# A nanobody against ketosteroid isomerase, side chain by side chain

A surface that mixes greasy helical patches with charged loops poses a double problem: a binder has to cover the nonpolar groups while compensating any polar groups it strips of water. Here that surface belongs to ketosteroid isomerase from Bradyrhizobium, and the binder is a 124-residue nanobody.

Target: MAPLPLANTEIVQFFRAWLDTFSGYVREVDYASARPLFHPDVLAFGTHNDVIPGLDQWVSSQWNNVWPKTTDFRFVFDQVTILASPDGTMATVVAPWTSTGYHPDGSSFPRPGRATMVFSKNRDGWLCVHSHMSLNRGVPQASHANRPVKAW

Starting nanobody: EVQLLESGGGEVQPGGSLRLSCAASGFTISNYQMSWYRQAPGKQREWVSTIYNSRVTLYAESVKGRFTISRDNAKNTLYLQMSSLRAEDTAVYYCATNGPDGSSTEGNLSFKYWGQGTLVTVKP

In silico complex, binder last:
């Protein structure tokens, strides 16, 4: 049985930086800065919606229902695994994450989840082409922080 | 013909600064992700920084806050501004990209086009 197609050190370092940068944009509620990290036709599963085709729909229907309503989004880097295709043109990031959710009364709760993100390397370099986000079992779906969107 | 040519390396004291340049020909750098890599003697090559065509930037943890990647579209040139240099930054620095032929890859390749490198030595 062949071993898992783990990415080499350079690809791992690149995607760890990608994840850190993306998580910063989530914490800032900065959609404009995050958009270029994704293919415009990205396919997404979120914690809130069915399949979302395209970045614009994903921003309006998922990001805007999550990012301003939560805080402290961070990947759990000790548990990140990155797989790569043999030719180095596709990569899959398997990344647990944490965040803070809020009840309507303002009290906080831990809001952990997991991400599977798929990347394609083309003429423009690496772009995310698929994202699947899910909450850990039993985590409340709704969160009630109200942070302003920094940039659309 | 796509070519990348690094320059600006040299010897520097700890805490010092250098700016590396990567002059590109045969393609327009603003249309592609451009990256810096480095390799110290006896060590594996290490990713340093990437700039997207949108100007979003990524940095390896070891250099974040000390190095700044940028480009000058009019000069078709990529830069790496290095400050607060340390002995462990001693390496040959390379710029890299897939460029206009990004659909073509070989085996364990990360990028198709690489410069020949410029040496940075931080004195002990």
């Amino acid at each position: 049985m062949a071993p898992l197609p783990l990415a080499n050190t350079e690809i791992v370092q690149f995607f760890r930086a990608w994840l850190d940068t993306f998580s910063g944009y989530v914490r800032e509620v900065d959609y404009a800065s995050a958009r270029p990290l994704f293919h415009p036709d990205v396919l997404a599963f979120g914690t809130h919606n069915d399949v979302i085709p395209g970045l614009d729909q994903w921003v309006s229907s998922q990001w805007n229902n999550v990012w301003p309503k939560t805080t402290d989004f961070r990947f759990v880097f000790d548990q990140v695994t990155i797989l790569a295709s043999p030719d180095g043109t596709m990569a899959t990031v398997v990344a647990p994450w944490t965040s803070t959710g809020y009840h309507p009364d303002g009290s906080s709760f831990p809001r952990p989840g997991r991400a599977t993100m798929v990347f394609s390397k083309n003429r423009d370099g690496w772009l995310c082409v698929h994202s699947h986000m899910s909450l850990n079992r039993g985590v409340p779906q709704a969160s009630h922080a109200n942070r302003p969107v920094k940039a659309w | 013909e796509v070519q990348l040519l690094e320059s600006g390396g040299g010897e520097v004291q700890p805490g010092g600064s250098l700016r590396l340049s990567c002059a590109a020909s045969g393609f327009t750098i603003s249309n592609y992700q451009m990256s810096w890599y480095r390799q110290a003697p006896g060590k594996q090559r290490e990713w340093v920084s990437t700039i997207y065509n949108s100007r979003v930037t990524l940095y390896a943890e070891s250099v974040k806050g000390r190095f700044t990647i940028s480009r000058d579209n009019a000069k078709n040139t990529l830069y790496l501004q290095m400050s607060s240099l340390r002995a462990e930054d001693t390496a040959v620095y390379y710029c890299a990209t897939n460029g206009p032929d990004g659909s073509s890859t070989e085996g364990n390749l990360s990028f198709k086009y690489w410069g020949q490198g410029t040496l940075v030595t931080v004195k002990p």

All structures and binding effects here are computed predictions, not experimental findings. Numbering is sequential along each chain and follows no antibody scheme. Each step makes its replacements in the best design so far.

## Step 1: L58W

Leu58 in CDR2 becomes tryptophan. Its partners are unknown, because the starting nanobody cannot be placed reliably on the target. The variant is predicted to be less able to bind, and it is set aside. Its placement is also uncertain, so contacts cannot explain the loss.

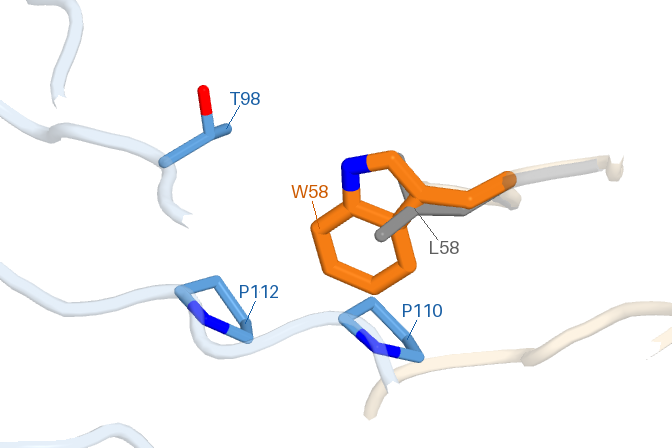
L58W, with the old binder laid onto the new pose, shows the old side chain in gray, the new in orange, and target Thr98, Pro110 and Pro112 in blue. Throughout, dashed lines are the polar contacts of just the one model drawn; some don't hold up in repeat predictions, and the text doesn't count them.

## Step 2: Y52W+Y59L+F111R

Three binder aromatics change, none with assignable contacts: Tyr52 and Tyr59 in CDR2, and Phe111 in CDR3. The computed verdict is an impaired binder, so the start stays. No dependable binding mode emerges, and the effects cannot be separated.

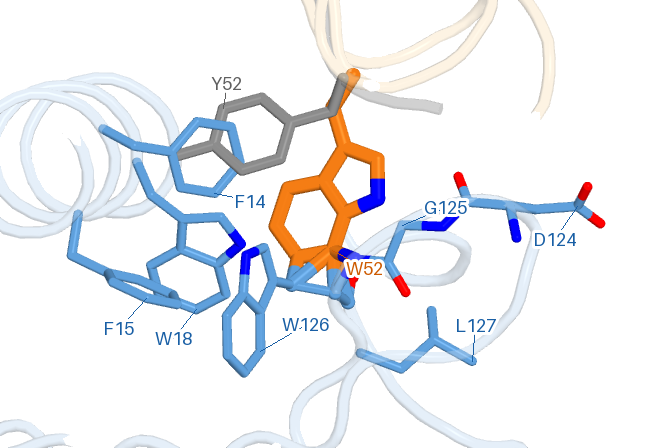
Y52W, with the old binder laid onto the new pose, is shown with target Phe14, Trp18 and Trp126.

## Step 3: Y52L+V56T+N98D

In CDR2, Tyr52 loses its ring and Val56 gains a hydroxyl, while Asn98 in CDR3 becomes acidic. Their original partners are unknown. Under these replacements, modelled binding is worse, and they are dropped. The complex remains too ill-defined to show why.

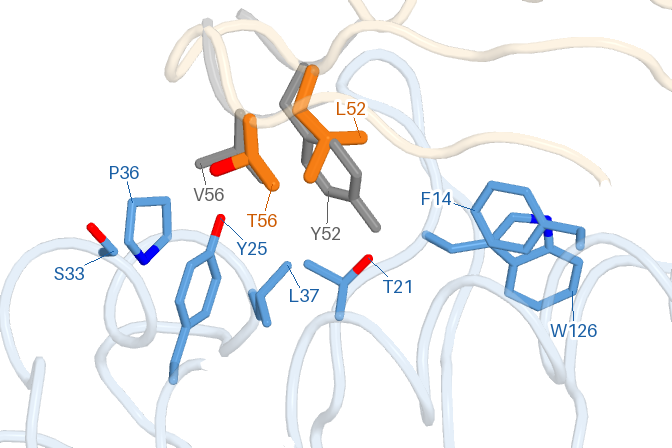
Y52L and V56T are shown with target Phe14, Tyr25, Pro36 and Leu37.

## Step 4: V56I

Val56 in CDR2, still without defined partners, grows by a methylene group. I'd call V56I a predicted loser, and the start is retained. Conservative as the change is, there is no trustworthy interface from which to interpret it.

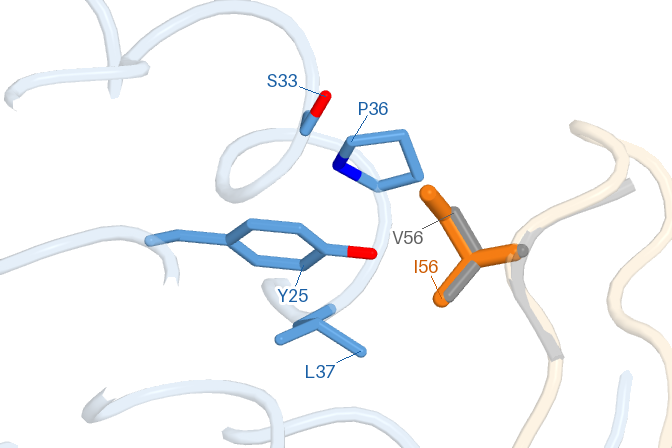
V56I is shown with target Tyr25, Ser33, Pro36 and Leu37.

## Step 5: G99E

Gly99 in CDR3, whose surroundings are likewise uncertain, becomes glutamate. Predicted affinity improves, making this the best design so far. The nanobody now settles into a definite position, yet Glu99 makes no persistent contact with the target. Removing a glycine might bias the loop's shape, but the contacts themselves do not explain the gain.

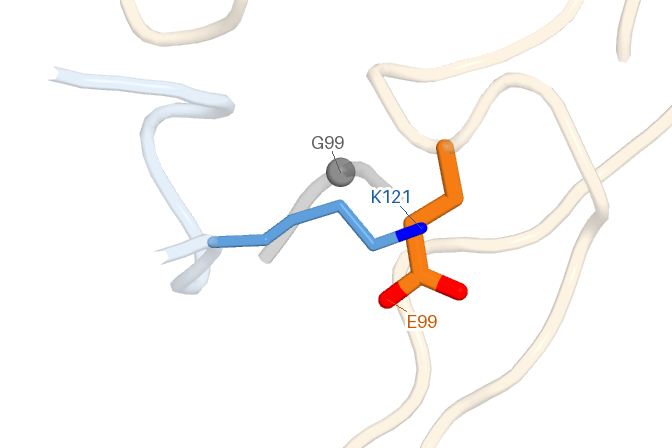
G99E, with the old binder laid onto the new pose, is shown with target Lys121.

## Step 6: N31F

Asn31 in CDR1, which only grazes target Asp124, becomes phenylalanine. The calculation suggests poorer binding, so asparagine stays. The nanobody's placement becomes uncertain again. A large nonpolar ring may be a poor neighbor for a carboxylate that needs water.

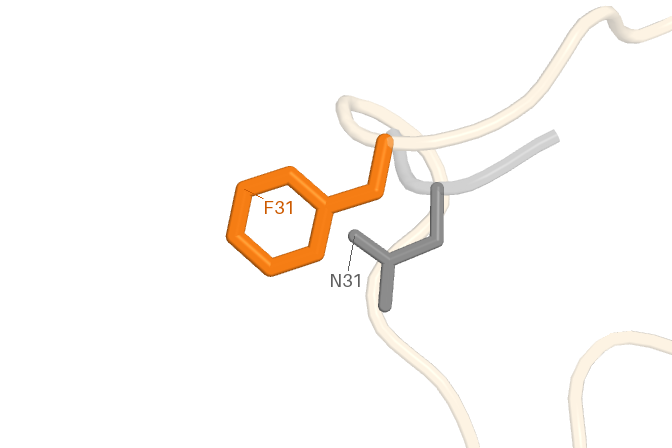
N31F is shown with no target residue close enough to be drawn.

## Step 7: L109G+F111D

Two CDR3 hydrophobes with no lasting hold on the target, Leu109 and Phe111, become glycine and aspartate. The pair is expected to leave the nanobody better able to bind, and both are carried forward.

Asp111 forms a salt bridge with target Lys121. The Gly109 backbone hydrogen-bonds to that lysine and to the backbone of target Asp87. Hydrogen bonds involving backbone also appear from binder Trp47 to target Gln13, and from binder Asn108 to target Asn8. Glycine plausibly lets the loop approach while aspartate supplies a complementary charge, though this step isolates neither.

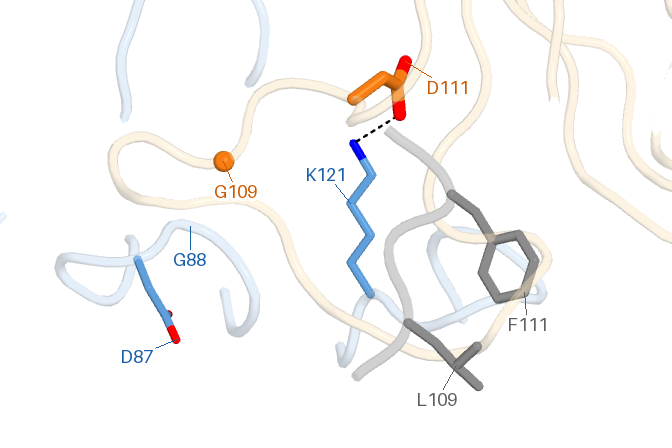
L109G and F111D, with the old binder laid onto the new pose, are shown with target Asp87, Gly88 and Lys121.

## Step 8: Q33T+G109W

Gln33 in CDR1 lies against target Asp124, Gly125 and Trp126, hydrogen-bonding to the backbone of the first and last. It becomes threonine, while Gly109, bonded to target Asp87 and Lys121, becomes tryptophan. The predicted verdict is a severely impaired binder, and neither is kept.

No reliable arrangement survives. Threonine may be too short to reach the target backbone, and an indole may crowd the CDR3 approach; either could be responsible.

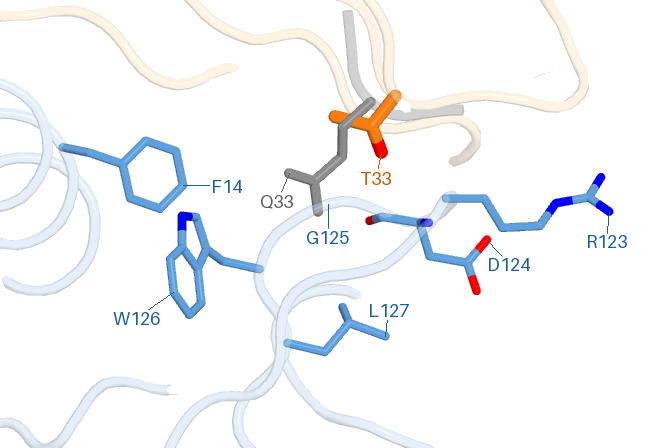
Q33T is shown with target Phe14 and the stretch from Arg123 to Leu127.

## Step 9: T57A+S110K+D111F

Thr57 in CDR2 brushes target Thr21 and becomes alanine. In CDR3, Ser110 skims target Lys121 and becomes lysine, while Asp111, that target residue's salt-bridge partner, reverts to phenylalanine. With these replacements, predicted binding is worse, and all are dropped.

Ala57 still brushes target Thr21, Lys110 finds no steady partner, and Phe111 hardly reaches target Lys121. The hydrogen bonds from binder Trp47 and Asn108 disappear, as does binder Val56's packing against target Pro36. I suspect the lost salt bridge, perhaps compounded by a new positive charge nearby.

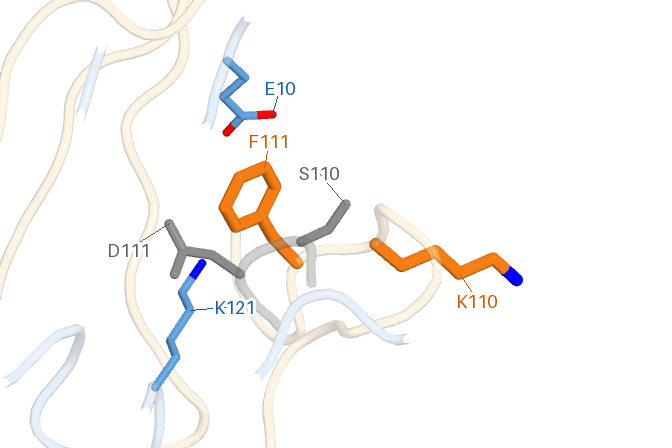
S110K and D111F, with the old binder laid onto the new pose, are shown with target Glu10 and Lys121.

## Step 10: E99G+E106N+N108G

Within CDR3, Glu99, now grazing target Arg123, returns to glycine. Glu106, which has no regular partner, becomes asparagine, and Asn108, hydrogen-bonded to target Asn8, becomes glycine. I'd call the combination a predicted winner, and it becomes the best design so far.

Gly99 still grazes target Arg123, Asn106 stays unengaged, and Gly108 lightly touches target Asn8 and Pro86 through Gly88. These contacts do not account for the gain, which might reflect loop freedom or reduced negative charge. Glu99 is evidently dispensable in this setting.

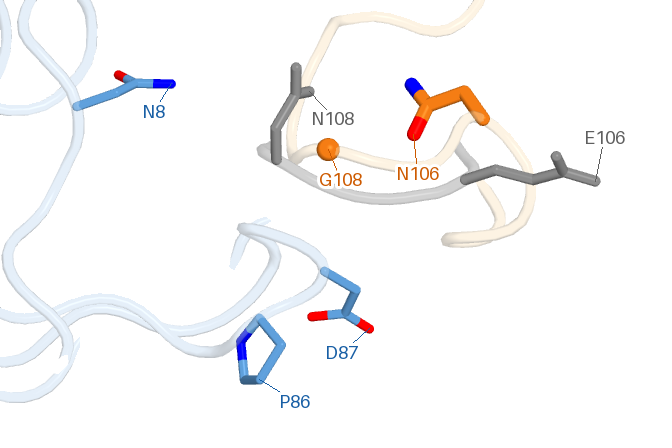
N108G and E106N are shown with target Asn8, Pro86 and Asp87.

## Step 11: L58V

Leu58 in CDR2 rests on a target helix, against Phe14, Ala17, Trp18 and Thr21. Here it is shortened to valine. Predicted affinity is badly compromised, so leucine stays. The variant has no well-defined position on the target. Valine is still hydrophobic, which suggests that reach and shape matter at this patch.

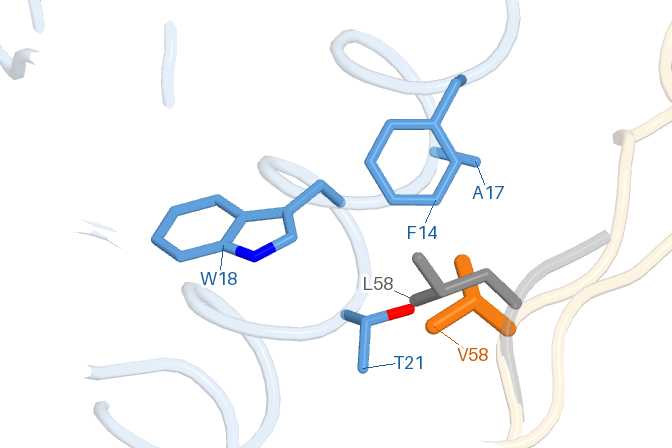
L58V is shown with target Phe14, Ala17, Trp18 and Thr21.

## Step 12: L58R

The same leucine, on the same helical patch, becomes arginine. Modelling suggests far poorer binding, and leucine is again retained. The complex cannot be placed with confidence. Arginine has ample length but would probably bury charge among largely nonpolar groups. Together with valine and the earlier tryptophan, this points to a narrow preference for leucine.

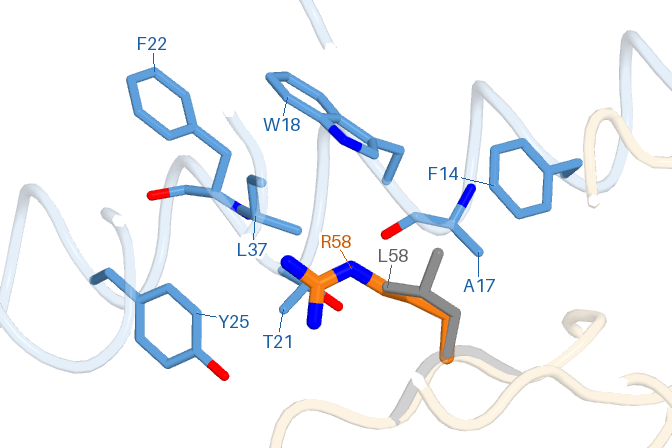
L58R, laid onto the earlier design's pose, is shown with target Phe14, Trp18, Thr21 and Tyr25.

## Step 13: Q33W

Gln33, the CDR1 hydrogen-bond partner of the target backbone at Asp124 and Trp126, becomes tryptophan. This is predicted to leave the nanobody much less able to bind, and it is not kept.

Trp33 lies against target Phe14, Lys121 and Asp124 through Trp126, but makes neither hydrogen bond. Binder Arg45 loses its packing against target Glu10, binder Leu58 loses target Ala17, and binder Tyr52 loses its hydrogen bond to target Trp18. The ring seems to gain local contact at the expense of polar pairing and the wider fit.

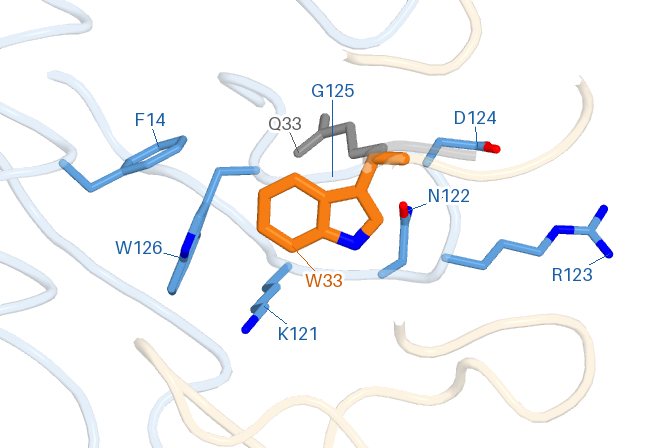
Q33W is shown with target Phe14 and the stretch from Lys121 to Trp126.

## Step 14: S54K+V56M+P100K

In CDR2, Ser54 sits against target Pro36, and Val56 against target Tyr25 and Pro36. They become lysine and methionine, while CDR3 Pro100, just touching target Arg123, becomes lysine. The modelled verdict is a greatly impaired binder, and the set is discarded.

No clear binding mode remains. Longer side chains may not fit around target Pro36, but losing the binder's proline or adding two positive charges could also contribute.

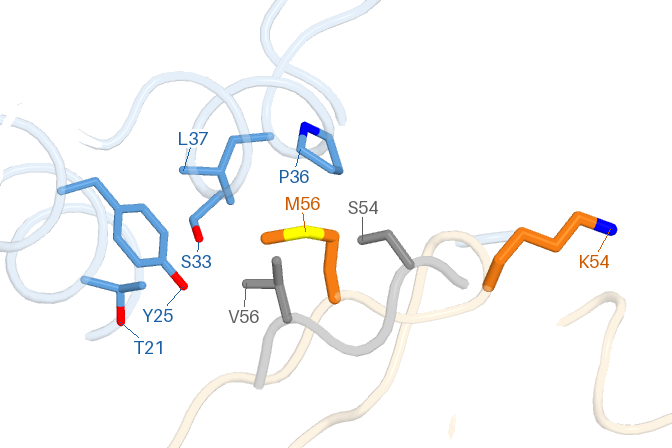
V56M and S54K are shown with target Tyr25, Ser33, Pro36 and Leu37.

## Step 15: Y32H+Q33L+T50L

In CDR1, Tyr32, lying against target Arg123, becomes histidine, and Gln33, bonded to the target backbone, becomes leucine. So does Thr50 in CDR2, which contacts target Phe14. With this set, computed binding is far worse, and nothing is carried forward.

The new interface is too uncertain to read. Leucine cannot reproduce glutamine's side-chain hydrogen bonds, a reason consistent with the other replacements at position 33, though the accompanying changes may share the blame.

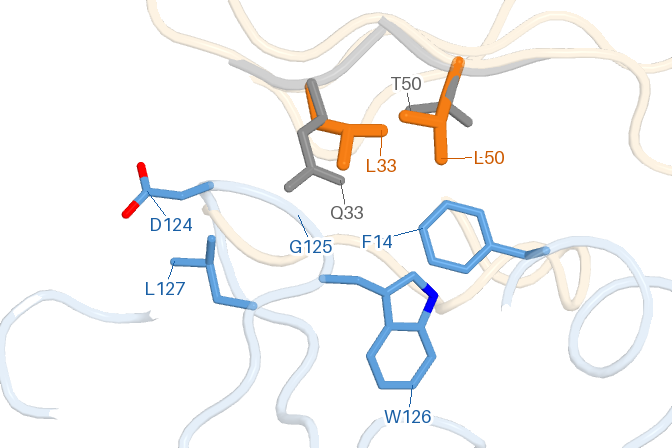
Q33L and T50L, laid onto the earlier design's pose, are shown with target Phe14, Asp124 and Trp126.

## Step 16: Y32Q+T50V+P100M

Binder Tyr32 and Pro100, which meet target Arg123 closely and faintly respectively, become glutamine and methionine. Thr50, against target Phe14, becomes the similarly shaped valine. I'd call this neutral for predicted binding, and the best design so far stands.

Val50 keeps the contact with target Phe14, while Gln32 and Met100 only skim target Arg123. Binder Gln33 loses its packing against target Trp126, and binder Tyr52 its hydrogen bond to target Trp18. The three positions appear fairly tolerant, unless opposing effects cancel.

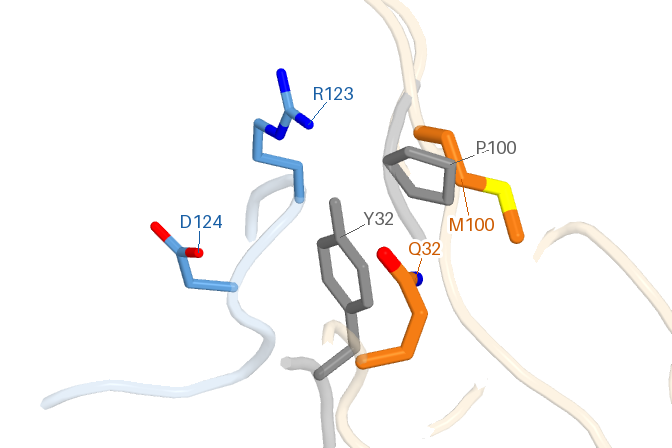
Y32Q and P100M are shown with target Arg123 and Asp124.

## Step 17: N98T

Asn98 in CDR3, hydrogen-bonded to the backbone of target Asn122, becomes threonine. Expected affinity improves, and the replacement is carried forward.

Thr98 keeps that bond, adds one to the backbone of target Arg123, and nestles against target Lys121 through Arg123. Its compact, branched side chain probably fits this turn better. The predicted gain comes despite the loss of binder Tyr52's hydrogen bond to target Trp18.

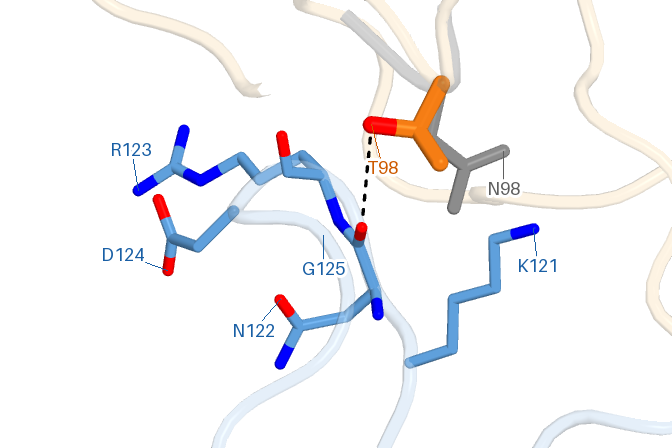
N98T is shown with target residues Lys121 through Gly125.

## Step 18: D111Y

Asp111 in CDR3, salt-bridged to target Lys121, becomes tyrosine. The calculation points to much poorer binding, so aspartate stays. The nanobody no longer has a dependable placement. A bulky neutral ring cannot pair charges with lysine, an explanation that also fits the phenylalanine results in steps 7 and 9.

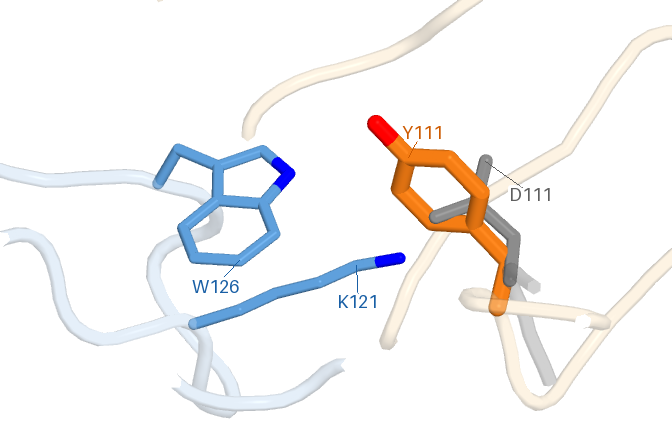
D111Y is shown with target Lys121 and Trp126.

## What this target wants

The overall best is the step 17 design, which differs from the start by N98T+E106N+N108G+L109G+F111D. It is predicted to bind far better than the start, through a confidently modelled interface.

Final nanobody: EVQLLESGGGEVQPGGSLRLSCAASGFTISNYQMSWYRQAPGKQREWVSTIYNSRVTLYAESVKGRFTISRDNAKNTLYLQMSSLRAEDTAVYYCATTGPDGSSTNGGGSDKYWGQGTLVTVKP

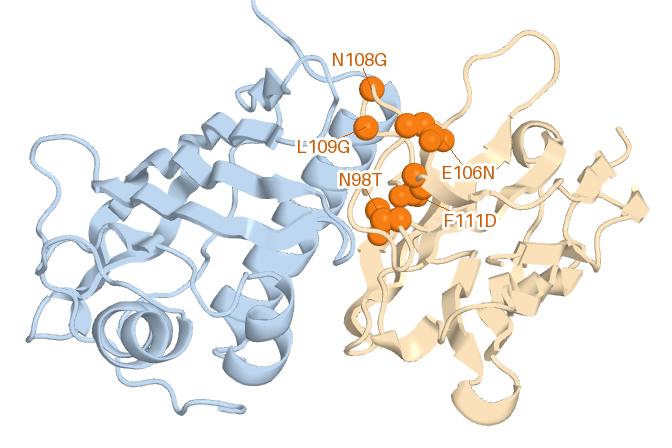
The final complex shows the target in pale blue and the binder in pale orange, with side chains that differ from the start as orange spheres.

On the target's helices, the predictions favor closely fitted packing. Binder Leu58 covers target Phe14, Ala17, Trp18 and Thr21, supported by binder Trp47 and a small branched residue at 50. Binder Tyr52, Ser54 and Val56 gather around target Pro36. The framework adds polar contacts: salt bridges from Arg45 to target Glu10 and from Lys64 to target Asp20, and a hydrogen bond from Glu46 to target Gln13.

Around the target's loops, the predictions favor polar groups that reach exposed backbone: binder Gln33 for target Asp124 and Trp126, and binder Thr98 for target Asn122 and Arg123. They also favor aspartate at binder position 111, opposite target Lys121. Binder Gly108 and Gly109 both pair with the backbone of target Asp87 in the final model, though neither is tested alone.

The predictions argue against resizing or charging binder Leu58, giving up the amide at 33, or placing an aromatic ring at 111. Less certainly, since those replacements come in combination, they also discourage bulk at 109 and long side chains at 54 and 56.